# An antibody Fv on the helices of acyl carrier protein

The surface that this antibody Fv covered on a bacterial acyl carrier protein was mostly helical. It combined exposed hydrophobic side chains with several acidic residues and a cluster of lysines, and it extended to the N-terminal methionine.

Target sequence: MTRDEIIAGVNEILIEGFEVEPGVLKPEADLREDLELDSLDAVDLVVALEKKFKFRIQEPDARAMKKLGDIYDYIEKRPGGRKEEKSE

Starting Fv: VH: QVQLQQSGTELKKPGASVKISCKATGYTFTFSLFEWIKQRPGHGLEWIGEIYPYFGDTNYNENFKGKATFTANTSSNTVYMQLSSLTSEDSAVYYCARESVFRPFAYWGQGTLVTVSA VL: DIVMTQSQKFMSTSVGDRVSVTCKASQNIYKFLAWYQEKPGQSPKTLIYSATNRDSGVPDRFTGSASGTDFTLTITNVQSEDLAEYFCQQHDGGIYTFGGGTKLEIK

Predicted starting complex, target first:
């Protein structure tokens, strides 16, 4: 999957699931300060990301993500970020 | 904004098959689950199953395995459901729907009436 | 399969009234319950998701609540446009089932 596809999918989650205004969705946006996501939102966001992109997010990795761009980068670097055979 | 446009009314004979299309407009067709729902007059709603176009994964209600088959064409933003070996019990309105966050059926198509009669 | 039971198939009410549509799950489904409204001649639309959250554009007079396996859609100040069939639906565990529906008539 391309970075543009990842951005579109992540942003849809934030807009439709967490009512984030589209205008604040920039890679440099702080998840807590700019997107106003609290710790309960973080749990729900991780679950939504895992479902949409079909992979697991480890708890230390989730805690390390502070900005929206960190989410985009994380998904792009994971196996789900590239099209690959699941039979391996 | 997501809109789902389904193919039109179908009149079929018992034993035939039918293929219903559901075309999505909207940027995020590829990373969305699409659902199929059956509604017979006076009988409420029954979930048939779902397809994830990007991954090609399908999940069928056990009651519809062997009856329904899902496919997708990502270049045309369209999902399909084929119903095989039609009987009068397959006469219904069929909806496609699209999942969104926390909402398994966030967007609904207009419905496709299928009538099976001898 | 998880059975969703809407014991009242028909309900009649008047404009301005308060009505409650009930739905019972055959097992614990946590918050994974949605309510849909199907008006005559229209496709269903989501009213409530996650048992208690109103979907976008849904008036405040629609309220979802839960107690154990008992789920309730409450409509206050009923309006004539609330003439519809109301369905509950569970999505716990990846297999989705619907309640049988409750048709609401407005006198």
């Amino acid at each position: 999957m391309t970075r543009d596809e990842i951005i579109a999918g992540v942003n849809e989650i934030l807009i439709e699931g967490f009512e984030v205004e589209p205008g604040v969705l920039k890679p440099e946006a702080d998840l807590r300060e700019d997107l106003e996501l609290d710790s309960l939102d973080a749990v729900d966001l991780v679950v939504a990301l895992e479902k949409k992109f079909k992979f697991r997010i480890q708890e230390p990795d989730a805690r390390a993500m502070k900005k929206l761009g960190d989410i985009y980068d994380y998904i792009e670097k994971r196996p789900g970020g590239r099209k690959e055979e699941k039979s391996e | 904004q997501v809109q789902l446009q389904q193919s039109g009314t179908e009149l079929k004979k018992p034993g035939a098959s039918v293929k219903i299309s559901c075309k999505a407009t909207g940027y995020t067709f590829t990373f969305s689950l699409f659902e199929w729902i059956k509604q017979r007059p006076g009988h409420g709603l029954e979930w048939i199953g779902e397809i994830y176009p990007y991954f090609g994964d399908t999940n069928y209600n056990e009651n519809f395995k062997g009856k329904a088959t899902f496919t997708a064409n990502t270049s045309s933003n369209t999902v399909y459901m084929q119903l095989s070996s039609l009987t009068s019990e397959d006469s219904a309105v069929y909806y496609c729907a699209r999942e969104s966050v926390f909402r398994p059926f966030a967007y609904w198509g207009q419905g496709t009436l299928v009538t099976v009669s001898a | 399969d998880i059975v969703m039971t809407q014991s009242q198939k028909f309900m009649s009410t008047s404009v301005g009234d308060r009505v409650s549509v009930t739905c019972k799950a055959s097992q614990n489904i946590y918050k994974f319950l949605a309510w849909y409204q199907e008006k005559p001649g229209q496709s269903p639309k989501t009213l409530i998701y996650s048992a208690t959250n109103r979907d976008s554009g849904v008036p405040d007079r629609f309220t979802g609540s839960a107690s154990g396996t008992d789920f309730t859609l409450t409509i206050t100040n009923v309006q004539s446009e609330d003439l519809a069939e109301y369905f509950c639906q569970q999505h716990d565990g990846g297999i989705y089932t619907f309640g049988g529906g409750t048709k609401l008539e407005i006198k």

All complexes described here were modeled, and every binding outcome is a prediction drawn from them rather than a measurement. Binder residues are marked HC (heavy chain) or LC (light chain), and unmarked residues belong to the target. Numbering is sequential along each chain.

At the outset, CDR-H1 and CDR-H2 lay over the target's N-terminus and the stretch from K52 to K54, while CDR-H3 covered the region from E12 to F18 and reached D44 and K51. Each step applied mutations to the incumbent, the best design up to that point.

## 1. HC F31M

HC F31, in CDR-H1, rested against target M1 and E5 and made a backbone hydrogen bond to K52. The HC F31M variant was predicted to perform better than the starting design and became the incumbent.

Methionine kept the hydrogen bond and the M1 contact, while its packing moved from E5 to K52 and F53. A flexible hydrophobic chain probably fitted among these residues more easily than a rigid ring.

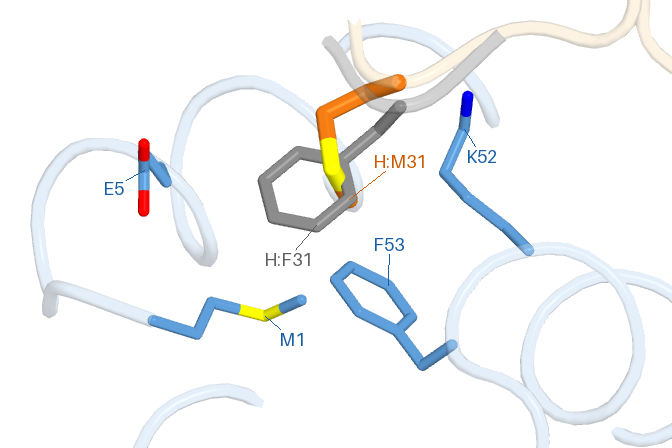
HC F31M is shown with the old side chain in gray, the new one in orange, and target M1, E5, K52 and F53 in blue. Throughout, dashed lines are the polar contacts of just the one model drawn; the text goes by what most predictions agree on, which may be fewer bonds.

## 2. HC D57S

HC D57, in CDR-H2, formed a salt bridge with target K54. For the binder carrying HC D57S, predicted association was on par with the incumbent, which stayed in place.

Serine only grazed K54. The ion pair was apparently worth little, as often happens when water competes for both charges.

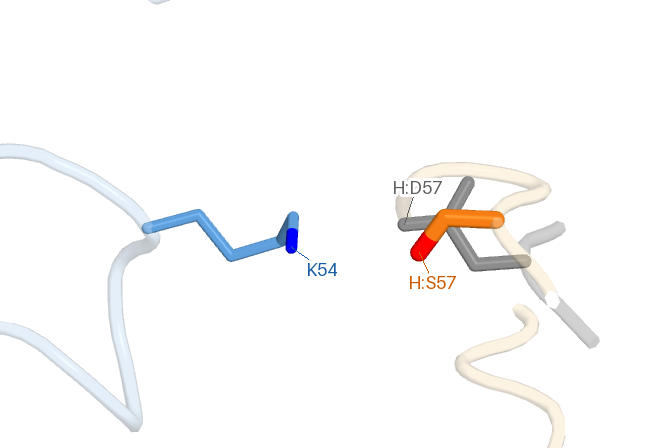
HC D57S is shown beside target K54.

## 3. HC D57S/V101T

The serine substitution for HC D57, the partner of K54, was next combined with a mutation at HC V101, which lay against I13 and G17. Predicted binding improved, and both mutations were carried forward.

HC S57 again hardly reached K54, whereas HC T101 kept the contacts of valine and added E16. Since HC D57S alone had been neutral, the gain probably came from threonine, which has the branched shape of valine but offers a hydroxyl to an acidic neighbor.

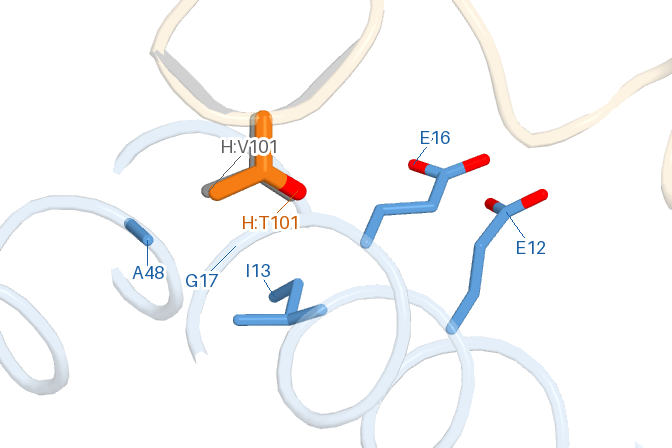
HC V101T is shown among target E12, I13, E16, G17 and A48.

## 4. HC R98K/LC Y96N

HC R98, at the base of CDR-H3, formed a salt bridge with target E12, and LC Y96, in CDR-L3, brushed K51. The double mutation appeared beneficial to modeled binding, and this variant became the incumbent.

Neither new residue held a steady contact with the target, so their contacts do not explain the gain. Neighboring loops may have settled more favorably, but neither mutation can be credited separately.

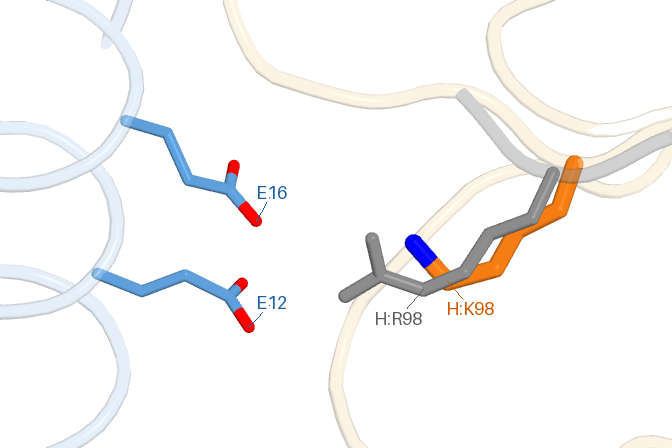
HC R98K is shown with target E12 and E16.

## 5. HC Y54A/T101V

In the incumbent, HC Y54 lay against M1 and E5 and hydrogen-bonded to E5. HC T101 touched I13, E16 and G17, and now bonded to E16 through both side chain and backbone. The HC Y54A/T101V variant was predicted to perform far worse and was discarded.

It could not be placed reliably on the target. Removing an aromatic ring and two hydroxyls probably weakened two parts of the interface at once.

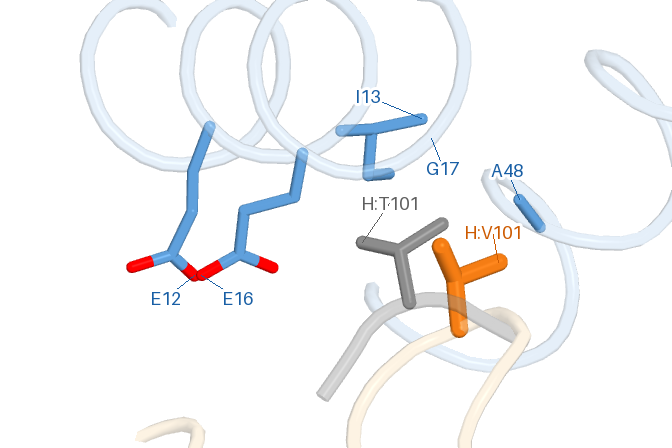
HC T101V is shown near target I13, E16 and G17, with the variant superimposed on the earlier design's pose.

## 6. HC E99D

HC E99, in CDR-H3, formed a salt bridge with target K51. With HC E99D, predicted association was strongly disfavored relative to the incumbent.

Aspartate found no lasting partner and the Fv shifted. HC S100 lost its hydrogen bond to E16, HC T101 left I13, and HC F102 left A48. The charge was unchanged, so the likely cause was reach, aspartate being one methylene shorter.

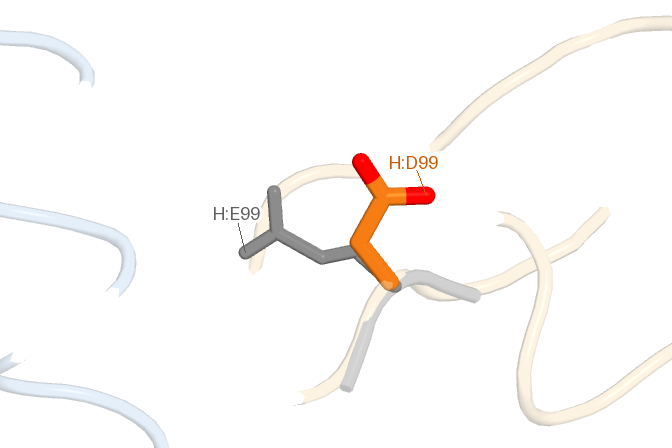
HC E99D is shown with the old binder superimposed on the new pose and no target residue near enough to draw.

## 7. HC T101K

HC T101 sat against I13 and G17 while hydrogen-bonding to E16. After HC T101K, predicted binding fell sharply.

The Fv adopted a different pose, in which the lysine lay along V46, V47 and E50 and formed a salt bridge with E50. Although a positive charge might seem suited to E16, the long side chain probably could not fit where threonine had been.

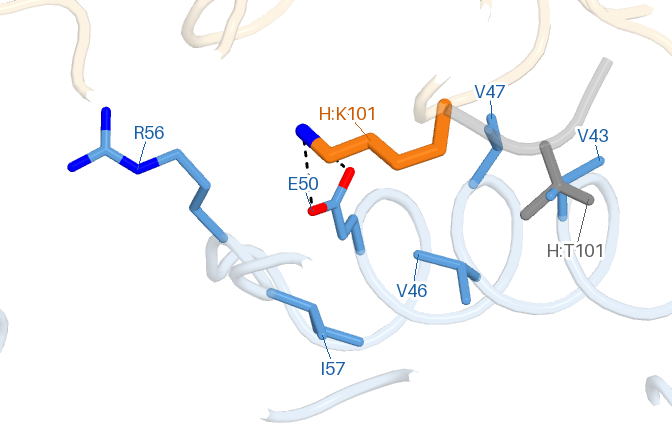
HC T101K is shown near target V46, V47 and E50, with the old binder superimposed on the new pose.

## 8. HC T101V/LC G94I

This step changed HC T101, a hydrogen-bond partner of E16, together with LC G94, a CDR-L3 residue with no stable target contact. The pair appeared highly detrimental to modeled binding.

HC V101 retained I13 and G17 but lost E16, and LC I94 gained no lasting contact. The missing hydroxyl may explain part of the loss. Isoleucine may also have strained a loop shaped around glycine, although it was not tested alone.

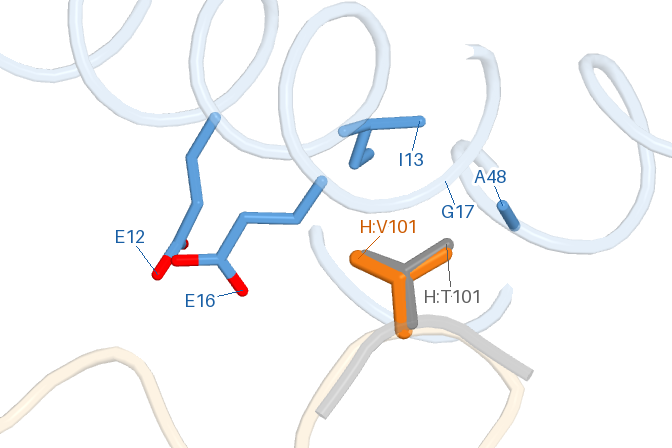
HC T101V is shown with target E12, I13, E16, G17 and A48.

## 9. HC Y52R/F102S

HC Y52 lay against K52 and K54 and hydrogen-bonded to the K52 backbone, while HC F102 covered G17, F18, D44 and A48. The HC Y52R/F102S variant was computed to perform far worse than the incumbent.

No dependable pose emerged. Arginine would bring positive charge to a lysine cluster, and serine would leave a largely nonpolar patch uncovered. Either could have been responsible.

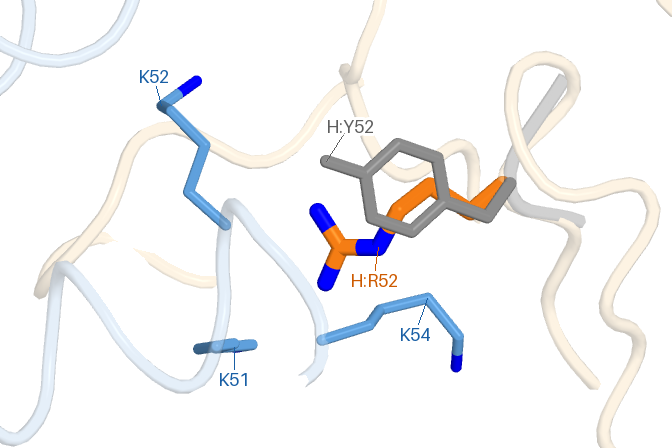
HC Y52R is shown near target K51, K52 and K54, with the variant superimposed on the earlier design's pose.

## 10. HC M31F/T101V

Two starting residues were restored, replacing HC M31, which in this incumbent touched M1, E5 and F53, and HC T101, which bonded to E16. Predicted association was strongly disfavored relative to the incumbent.

HC F31 kept the backbone bond to K52 but missed F53. HC V101 touched E16 without hydrogen-bonding to it, and HC Y54 lost its packing against E5. These changes supported the inference that the F53 contact and the E16 bonds mattered.

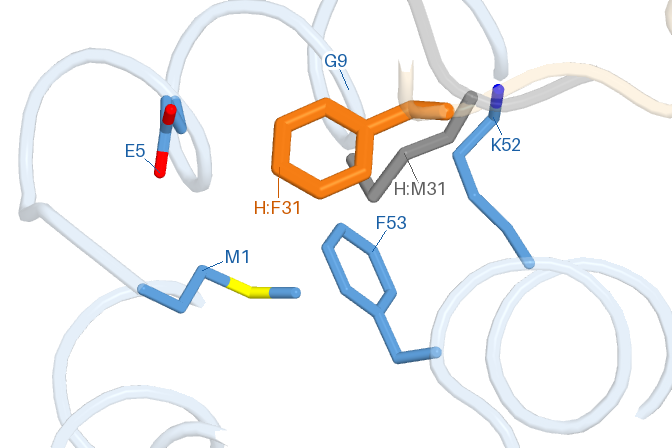
HC M31F is shown among target M1, E5, G9, K52 and F53.

## 11. HC Y54H

HC Y54, in CDR-H2, covered M1 and E5 and formed a hydrogen bond with E5. Predicted binding after HC Y54H was greatly reduced.

The Fv moved, leaving histidine against E16. The smaller, more polar ring probably could not cover M1 and reach the E5 carboxylate as tyrosine had.

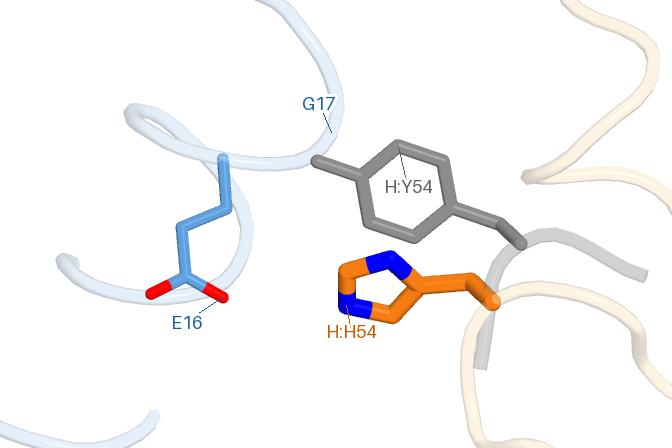
HC Y54H is shown near target E16 and G17, with the old binder superimposed on the new pose.

## 12. LC K31Q

LC K31, in CDR-L1, formed a salt bridge with target D44. LC K31Q appeared severely detrimental to computed binding.

The pose shifted, and glutamine made only glancing contact with Q58. A neutral amide cannot form an ion pair, and this pair, unlike the one with K54, seemed to help hold the Fv in position.

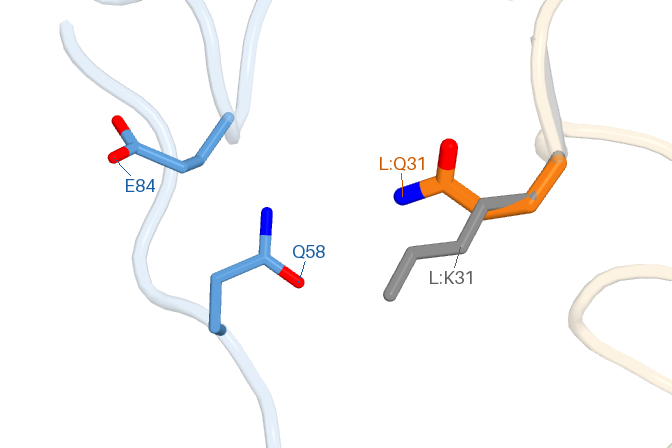
LC K31Q is shown near target Q58 and E84, with the old binder superimposed on the new pose.

## 13. HC Y27R/LC K31Y

HC Y27, in CDR-H1, only skimmed E12, whereas LC K31 paired with D44. The doubly mutated variant was predicted to perform far worse than the incumbent.

In a displaced pose, HC R27 formed a salt bridge with D38. LC Y31 had no stable partner, and HC Y54 lost both its packing and its hydrogen bond with E5. The new ion pair apparently did not compensate, and the loss of LC K31 was a plausible contributor given step 12.

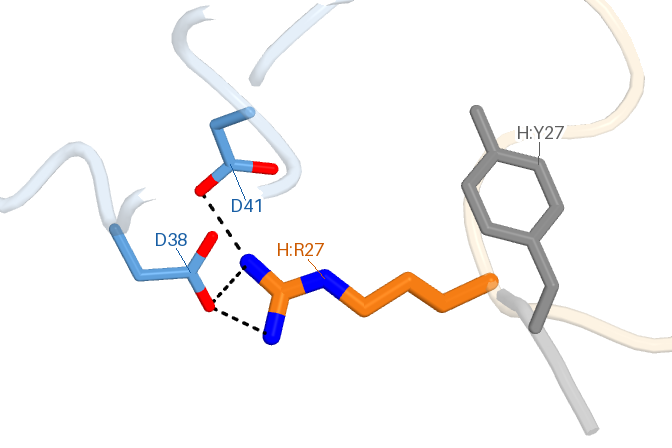
HC Y27R is shown near target D38 and D41, with the old binder superimposed on the new pose.

## 14. HC M31A/T101V

HC M31 nestled among M1, E5 and F53, and HC T101 engaged I13, E16 and G17. For the binder carrying HC M31A/T101V, modeled association was far less favorable than for the incumbent.

Its position on the target was uncertain. Alanine was probably too short to fill the space left by methionine, while valine lacked a hydroxyl for E16.

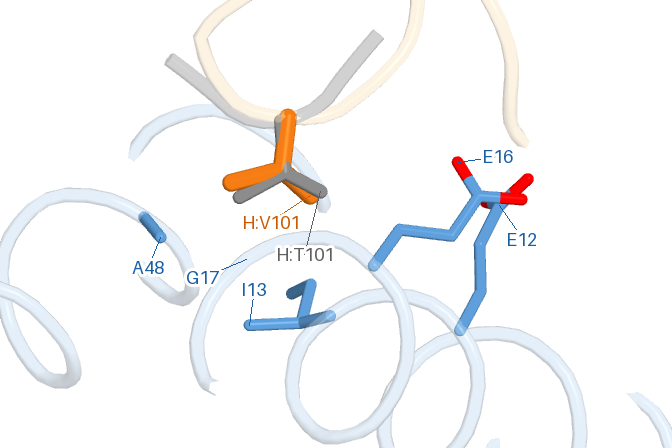
HC T101V is shown beside target I13, E16 and G17.

## 15. HC T30R

HC T30, in CDR-H1, made no persistent contact with the target. After HC T30R, predicted binding dropped steeply.

Arginine hydrogen-bonded to the backbone of E16 and G17 in a different pose, at a site that CDR-H3 had occupied. The contacts do not show why the original pose was abandoned, though added bulk or charge may have disturbed the loop.

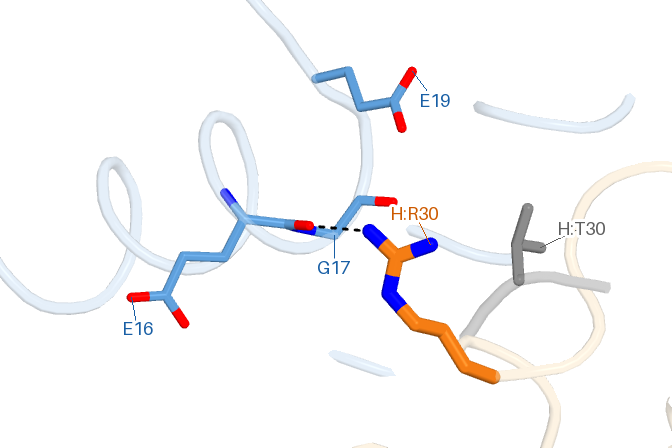
HC T30R is shown near target E16, G17 and E19, with the old binder superimposed on the new pose.

## 16. HC F102I

HC F102, in CDR-H3, spread across G17, F18, D44 and A48. HC F102I appeared strongly detrimental to predicted binding.

The variant had no well-defined pose. Hydrophobicity alone seemed insufficient: a flat ring can lie closely over the opening left by a glycine, where a branched aliphatic chain may fit poorly.

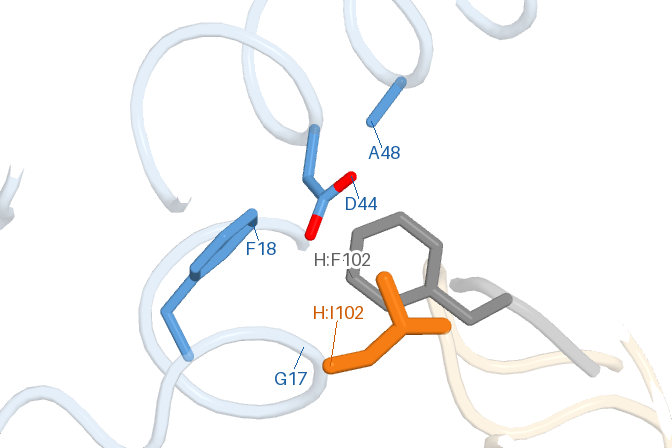
HC F102I is shown with target G17, F18, D44 and A48.

## 17. HC F55L/T101Y

HC F55, in CDR-H2, contacted M1, F53 and K54, and HC T101 occupied the site formed by I13, E16 and G17. The HC F55L/T101Y variant was predicted to perform far worse than the incumbent.

No trustworthy placement was obtained. Tyrosine, like lysine, may have been too large for HC position 101, and leucine may have packed less fully than phenylalanine. Their effects could not be separated.

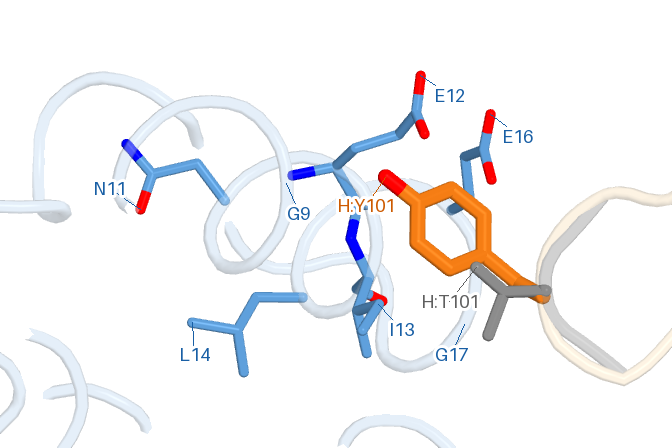
HC T101Y is shown near target E12, I13, E16 and G17, with the variant superimposed on the earlier design's pose.

## 18. HC T101V

HC T101, with its hydrogen bonds to E16, was here returned to valine on its own. Predicted association was disfavored relative to the incumbent, which was retained.

Valine kept I13 and G17 but lost E16. Because the two side chains are nearly the same shape, the hydroxyl was the likely source of the advantage. The penalty was smaller than in steps 5, 8, 10 and 14, suggesting that the accompanying mutations there had added costs of their own.

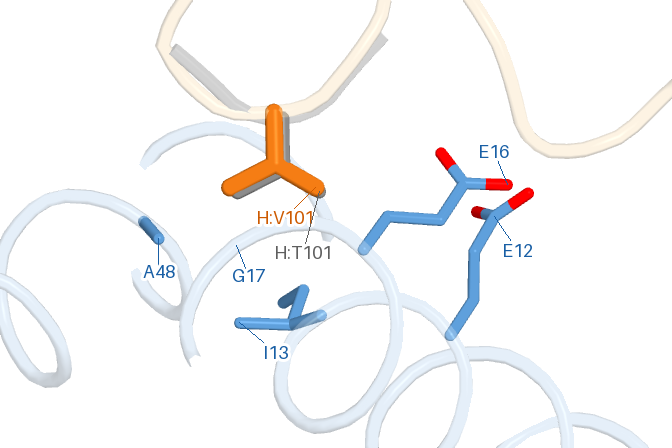
HC T101V is shown among target E12, I13, E16, G17 and A48.

## The resulting design

The best design was the one from step 4, carrying HC F31M/D57S/R98K/V101T and LC Y96N. It was predicted to bind far better than the starting Fv, and its interface was modeled with confidence.

Final Fv: VH: QVQLQQSGTELKKPGASVKISCKATGYTFTMSLFEWIKQRPGHGLEWIGEIYPYFGSTNYNENFKGKATFTANTSSNTVYMQLSSLTSEDSAVYYCAKESTFRPFAYWGQGTLVTVSA VL: DIVMTQSQKFMSTSVGDRVSVTCKASQNIYKFLAWYQEKPGQSPKTLIYSATNRDSGVPDRFTGSASGTDFTLTITNVQSEDLAEYFCQQHDGGINTFGGGTKLEIK

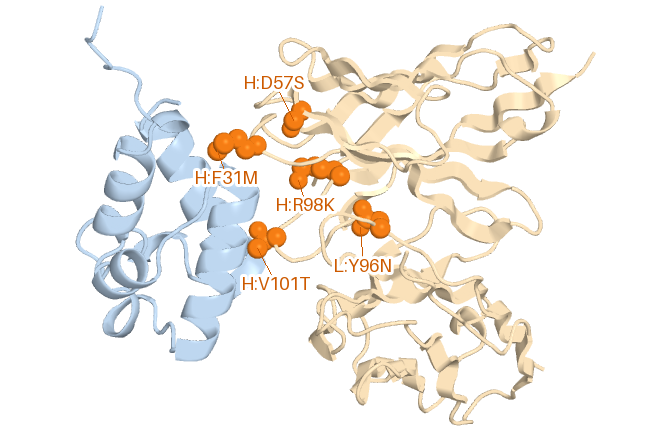
The whole final complex is shown with the target in pale blue, the binder in pale orange, and the side chains that differ from the start as orange spheres.

## What this target wants from a binder

Around target M1, E5 and F53, the predictions favored a flexible methionine at HC 31 and a tyrosine at HC 54 that could both pack and hydrogen-bond. HC Y52 and HC F55 extended the aromatic cover toward K52 and K54, although neither was mutated alone.

Around I13 to F18, they favored a compact, hydroxyl-bearing threonine at HC 101 and a phenylalanine ring at HC 102, with HC S100 and HC R103 supplying further hydrogen bonds to E16. They also favored two well-placed charges: a glutamate at HC 99 long enough to reach K51, and a lysine at LC 31 opposite D44. The salt bridges to K54 and E12 were absent from the best design.

The predictions disfavored shortening HC E99, neutralizing LC K31, putting bulk at HC 101, introducing arginine at HC 30, and replacing HC Y54 or HC F102 with smaller residues. New polar contacts gained in an altered pose never made up for the original arrangement.